# A helical minibinder on the loops of cytochrome c

The binder covers a surface of cytochrome c, from a Gemmatimonadales bacterium, that is made mostly of proline-rich loops, with a short stretch of helix alongside. The binder itself has 63 residues and lays two helices across this patch.

Target sequence: MRWAVFPCLLALAAAPMQRAAAQAGGAAPKVTEQEYEGWRQYSVHCARCHGQDVLGNPVAANLLESVAPGGPAAEKEVFLKVVQQGRPPRGMPAFAGTMTPAQMEATYAYVRGRAEKRVPAGRPQRPGA

Starting binder: MIKKIIKLLKDAYLSFKYIYRAYRRLLRKNRSGRNRRRLRRQYLQIVGNFAEQYFIQFLRIVN

Predicted complex (target, then binder):
Amino acid sequence: MRWAVFPCLLALAAAPMQRAAAQAGGAAPKVTEQEYEGWRQYSVHCARCHGQDVLGNPVAANLLESVAPGGPAAEKEVFLKVVQQGRPPRGMPAFAGTMTPAQMEATYAYVRGRAEKRVPAGRPQRPGA
Amino acid sequence: MIKKIIKLLKDAYLSFKYIYRAYRRLLRKNRSGRNRRRLRRQYLQIVGNFAEQYFIQFLRIVN
Repeated sequence: MRWAVFPCLLALAAAPMQRAAAQAGGAAPKVTEQEYEGWRQYSVHCARCHGQDVLGNPVAANLLESVAPGGPAAEKEVFLKVVQQGRPPRGMPAFAGTMTPAQMEATYAYVRGRAEKRVPAGRPQRPGA
Repeated sequence: MIKKIIKLLKDAYLSFKYIYRAYRRLLRKNRSGRNRRRLRRQYLQIVGNFAEQYFIQFLRIVN
């Protein structure tokens, strides 16, 4: 008999740990430092209006759709211009005086990563952590 | 300075008007008390963010 009664107790402990590890194991190297910074900037400046984790808010633009191919902010430069200048008639204030250009670019990288499913919902894992 | 303040007030008015109209539209489509409470909370969070952002912009104009 090559089955192992001895591993039965260890297998029970190992099986849950292997399943948990597999579910978590692909997250750590998947975001860039710029995407991690973008998550921070999005959380501070954007999430209240556009939804946590870019998940949406019924009363504001859905950014996943906005940056999708063919969307109104599919081009990076269009996205950055809207964040810098705002669209007050569409309920978007300007952020040029609140965010630096680098912070806006990081925000774009994060939103793009969410839309392309490279960045999962929830707190991203910092690269090199 | 005066021209920047006038533009700021116009931008604030347009933003608040747009969000209020969007909120009222969503309320007409949602009759569930749970959904209406959720929409109200989301609306108030957006209004608070607008007030904060336009106040920050005002401070930068006068400083």

All structures and binding outcomes here are computed, not measured. Each round mutates the working design, the best one so far, and only changes predicted to improve it are carried forward.

## The second helix and the surface beneath it

Round 1. Binder Q45 grazes target R48, while binder R60 lies against target G97 and hydrogen-bonds to its backbone. How does Q45W+R60S affect the thermodynamic favorability of binding?

Result: It is predicted to go down. No reliable bound arrangement emerges, and the added bulk cannot be separated from the loss of arginine's reach.

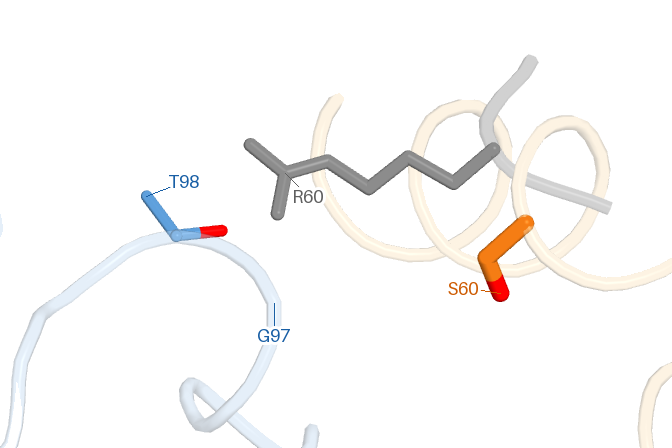
R60S near target G97 and T98, with the old side chain gray, the new one orange and target residues blue. Throughout, dashed lines are the polar contacts of just the one model drawn; the discussion ignores those that don't recur across predictions.

Round 2. Binder I46 rests on target C49 and V59. Does I46W hurt or help binding?

Result: It hurts, in the prediction. The binder's placement becomes uncertain, perhaps because tryptophan is too large for this spot.

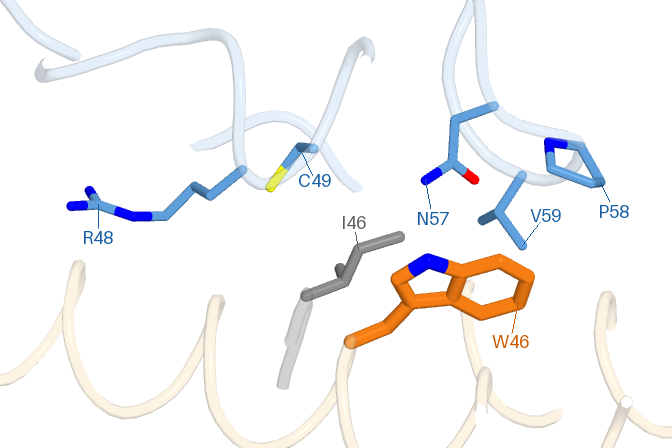
I46W beside target C49 and V59.

Round 3. Binder Q57 hydrogen-bonds to the backbone of target A94. What's the binding verdict on Q57E?

Result: Unfavorable, with weaker predicted binding. There is no dependable structure to inspect, but glutamate lacks the amide that lets glutamine donate to a backbone carbonyl, which may explain the loss.

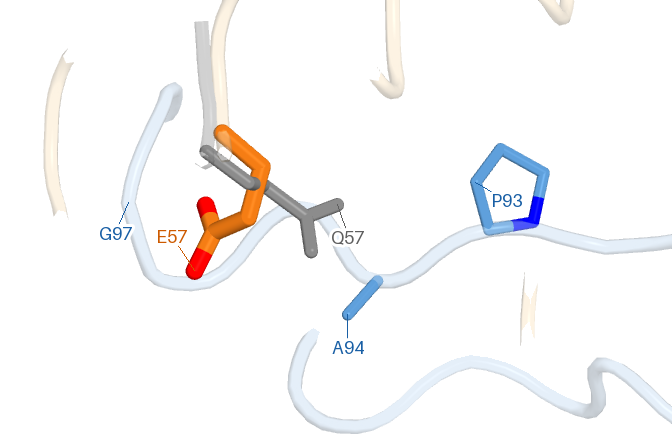
Q57E near target P93, A94 and G97.

Round 4. Return to binder I46, against target C49 and V59. What does I46V do to the favorability of binding?

Result: It is predicted to go up, and I46V enters the working design. Valine keeps both partners. Together with the tryptophan result, this suggests a tight space suited to a compact hydrophobic group.

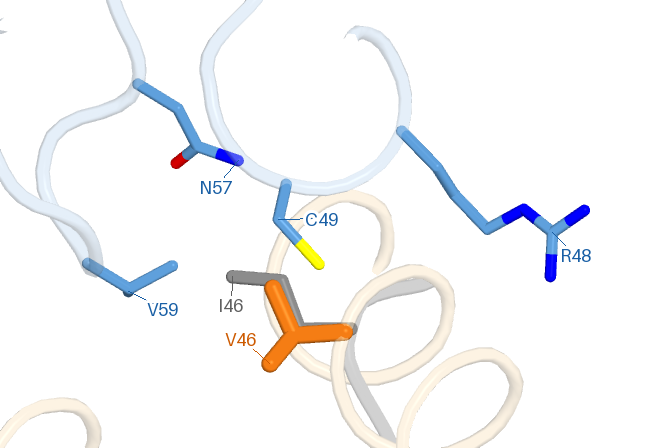
I46V beside target C49 and V59.

## Around the target's P88 to T98 loop

Round 5. Binder S15, on the first helix, hydrogen-bonds to the backbone of target P88 through both its side chain and its backbone. Does S15H help or hurt?

Result: It hurts predicted binding badly. The complex cannot be modelled with confidence; a ring probably cannot fit where the two backbones approach so closely.

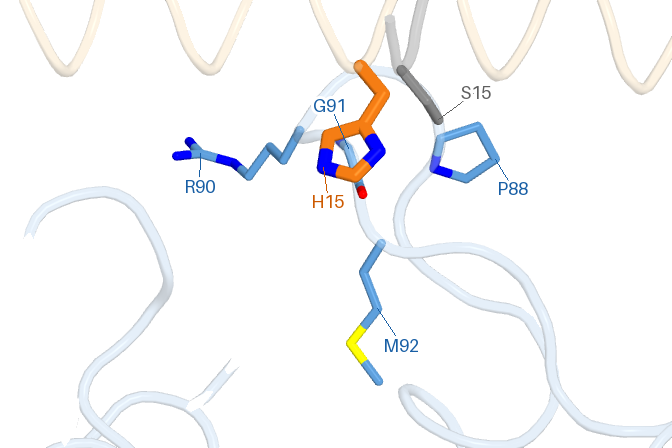
S15H near target P88, G91 and M92.

Round 6. Binder Q53, on the second helix, nestles against target P93, F95 and T98 and hydrogen-bonds to T98. What's the verdict on Q53M?

Result: Unfavorable, with far weaker predicted binding and no well-defined placement. Methionine is similar in length but has no amide, so polar bonding likely matters here.

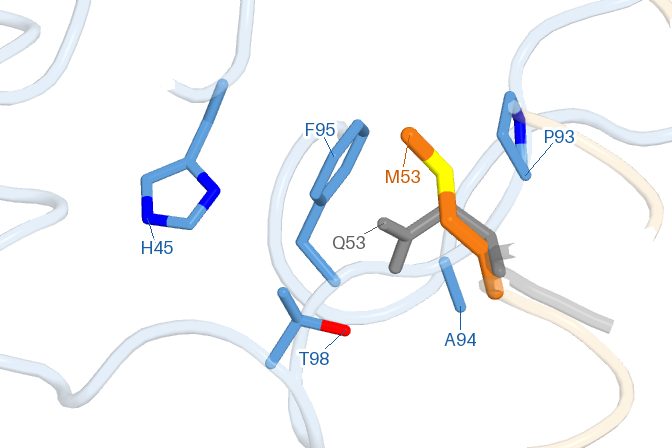
Q53M among target P93, F95 and T98.

Round 7. Binder D11, on the first helix, touches target P88, and binder N49, on the second, meets target R48 and C49. How does favorability respond to D11H+N49S?

Result: It falls sharply in the prediction. With the bound geometry uncertain and neither mutation tested alone, the cause stays open.

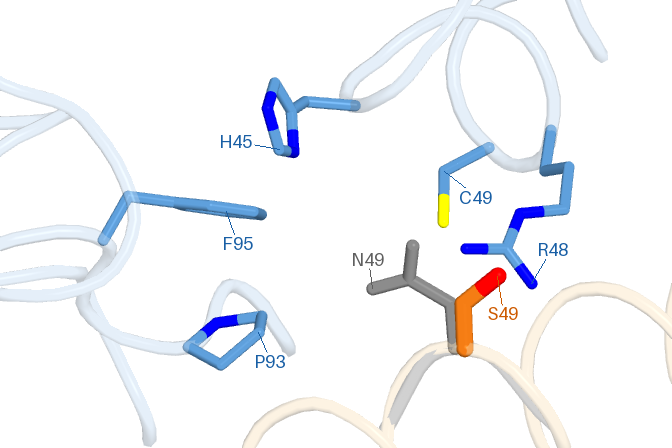
N49S beside target R48 and C49.

Round 8. On the second helix, binder Q42 contacts target N57 and P58, while binder Q53 has its hydrogen bond and packing around target T98. Does Q42K+Q53L hurt or help?

Result: It hurts greatly, as modelled, leaving no trustworthy complex. Losing the Q53 amide would fit round 6, though the lysine may contribute.

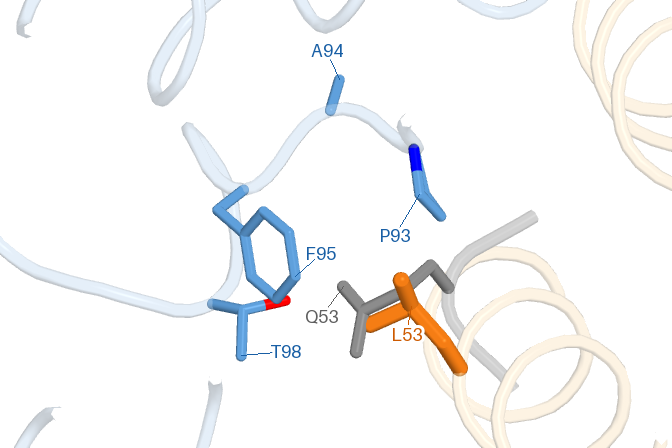
Q53L among target P93, F95 and T98.

Round 9. Binder L14, on the first helix, leans on target P89. What's the verdict on L14E?

Result: Indifferent, with no real predicted change, so L14 stays. Glutamate only brushes target P88 and P89, suggesting that leucine's contact contributes little.

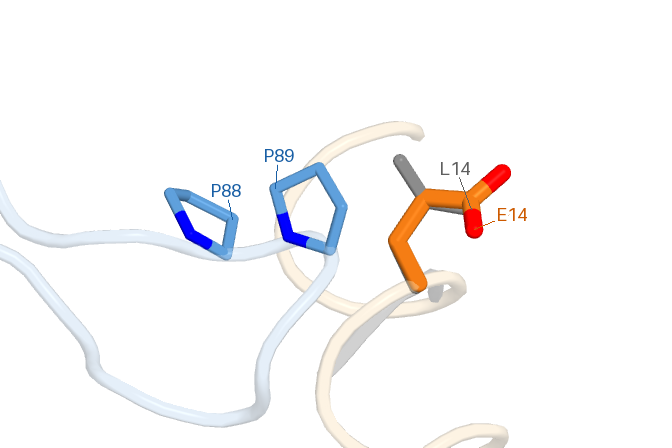
L14E beside target P88 and P89.

Round 10. Binder Q57 still bonds to the backbone of target A94. How does Q57I affect the favorability of binding?

Result: It is predicted to drop. Isoleucine scarcely reaches A94, and binder Q45 loses its packing against target R48. Both replacements of Q57 point to a need for a hydrogen-bond donor.

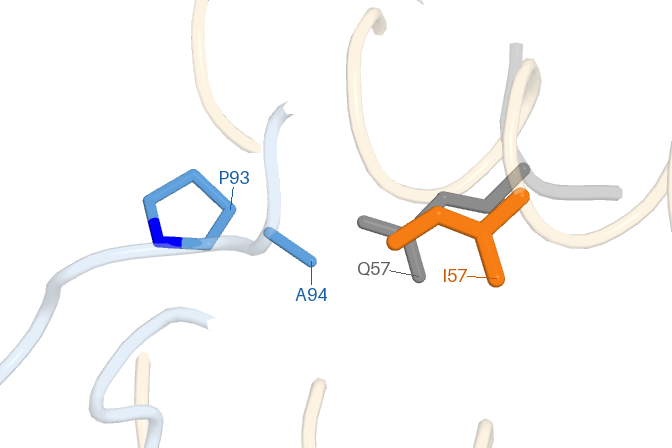
Q57I near target P93 and A94.

## The target's P58 loop and neighboring surfaces

Round 11. Binder A22, on the first helix, has no consistent contact with the target. Does A22R help or hurt?

Result: It helps predicted binding and joins the working design. Arginine lies against target V59 and hydrogen-bonds to the backbone of P58, V59 and A60. Elsewhere, binder Q45 gains hydrogen bonds to target R48. The long side chain probably bridges a gap, bringing its donors to the loop's exposed carbonyls.

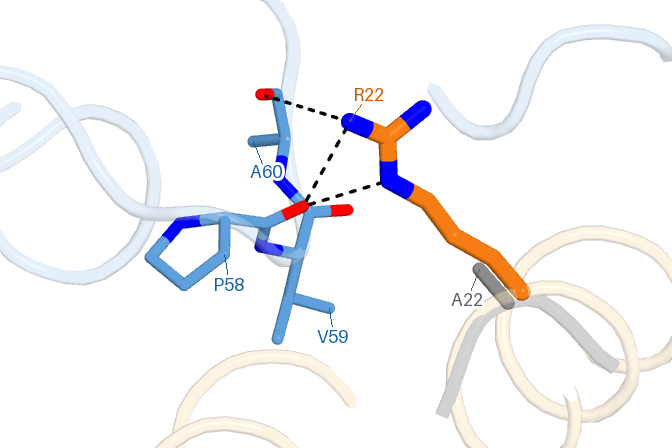
A22R beside target P58, V59 and A60.

Round 12. One helical turn away, binder Y18 spreads across target P89, R90 and G91. What's the verdict on Y18L?

Result: Unfavorable, with much weaker computed binding. Leucine retains only R90, and binder R22 loses its bonds to target P58 and A60. The broad aromatic ring seems both to cover one loop and to help position arginine at the other.

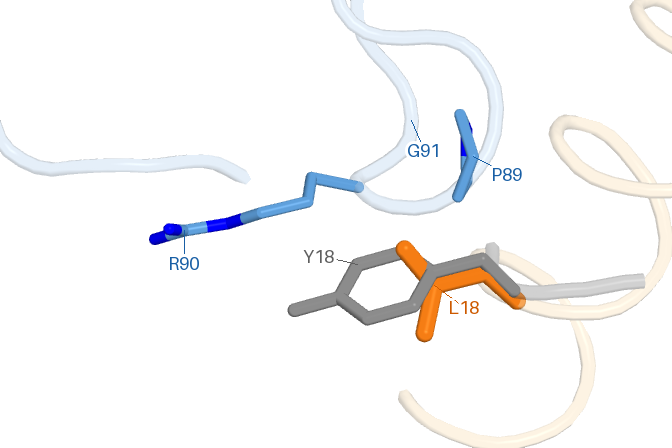
Y18L near target P89, R90 and G91.

Round 13. Binder N49 now rests against target C49. What happens to favorability with N49A?

Result: It rises in the prediction, and N49A is kept. Alanine contacts target R48. Binder Q53 and Q57 gain hydrogen bonds to the backbone of target A94 and A96, respectively, while binder Q45 loses its bonds to R48. A small, helix-favoring residue may let the second helix settle better. Serine is small too, but favors helices less and came paired with D11H.

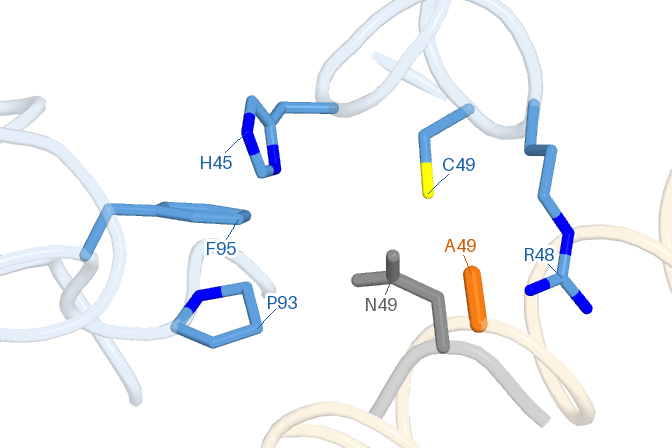
N49A beside target R48 and C49.

Round 14. Binder L26, on the first helix, covers target P58 and V59. Does L26F hurt or help?

Result: It is predicted to hurt. Phenylalanine keeps only P58, binder I19 loses contact with target V59, and binder R22 loses its bonds to target V59 and A60. The larger ring may push the helix away from the loop.

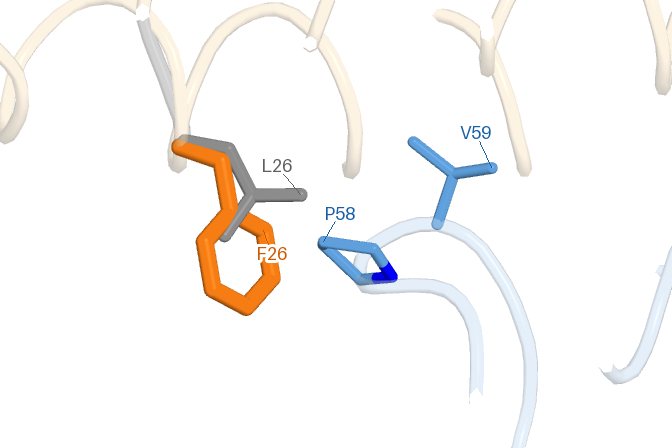
L26F beside target P58 and V59.

## Around target R48 and P93

Round 15. Binder Q45 makes only glancing contact with target R48. What's the verdict on Q45A?

Result: Indifferent, with predicted binding about the same, so Q45 stays. Alanine also just skims R48, and binder Q57 loses its bond to target A96. Neither that bond nor the Q45 amide appears essential.

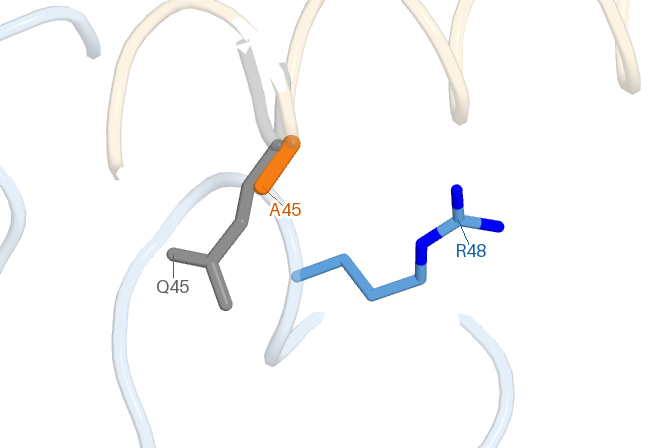
Q45A near target R48.

Round 16. Binder S15 bonds to the backbone of target P88, and binder E52, on the second helix, forms a salt bridge with target R48. How does S15L+E52M affect favorability?

Result: It is predicted to fall steeply, with no convincing bound arrangement. Crowding at position 15 would echo S15H, but removing the salt bridge could also matter.

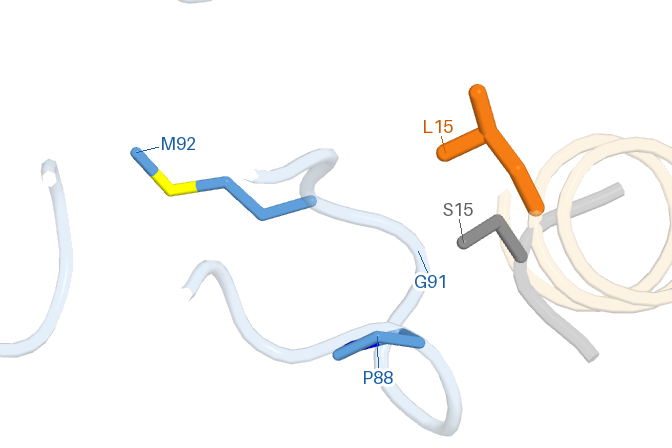
S15L near target P88, G91 and M92.

Round 17. On the second helix, binder F50 sits against target G91 and P93, and binder R60 against target G97. Does F50T+R60H help or hurt?

Result: It helps, as modelled, and both mutations are kept. Threonine retains P93, while histidine lightly touches target G97 and T98. Binder S15 gains packing against target G91, and binder Q45 against target R48. Binder I19 loses target V59, and binder Q57 its bond to target A96. Less bulk at position 50 might let the loop sit closer, but neither mutation can be credited alone.

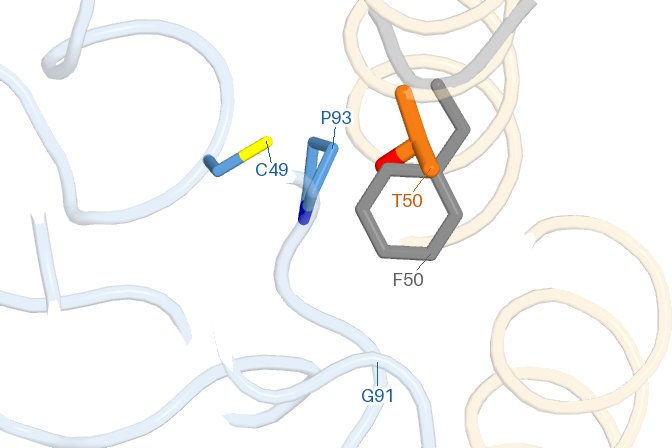
F50T near target C49, G91 and P93.

Round 18. Binder G48, on the second helix, hardly meets target R48. What's the verdict on G48D?

Result: Indifferent, with no real change in predicted binding, so glycine stays. Binder Q57 gains packing against target A94, but the aspartate remains at the fringe of R48, apparently too poorly placed to exploit the opposite charge.

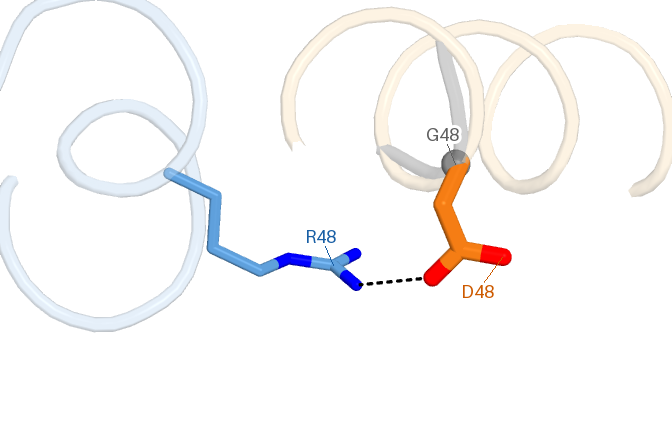
G48D near target R48.

## The whole interface

The best design carries A22R+I46V+N49A+F50T+R60H. It is predicted to bind far better than the start, with a confidently modelled interface.

Final binder: MIKKIIKLLKDAYLSFKYIYRRYRRLLRKNRSGRNRRRLRRQYLQVVGATAEQYFIQFLHIVN

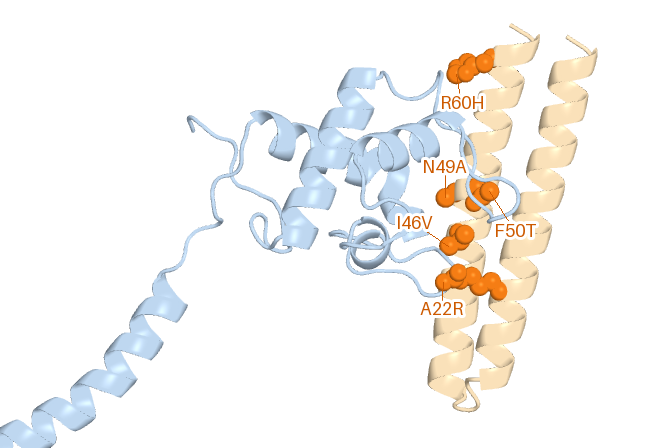
The final complex, with the target pale blue, the binder pale orange and side chains that differ from the start as orange spheres.

What does this target want from a binder? The predictions favor hydrogen bonds to its loop backbones: a small serine at binder position 15 for target P88, arginine at 22 for target P58 through A60, and glutamines at 53 and 57 for target A94, with Q53 also bonding to target T98.

For packing, they favor a broad tyrosine at binder position 18, leucine at 26, compact valine at 46 and alanine at 49. Threonine at 50 and histidine at 60 are supported only as a pair, and the salt bridge from binder E52 is never tested alone. Positions 14, 45 and 48 tolerate the changes tried.

The predictions argue against extra bulk at binder positions 15, 26 and 46, against removing the ring at 18, and against giving up the amides at 53 and 57.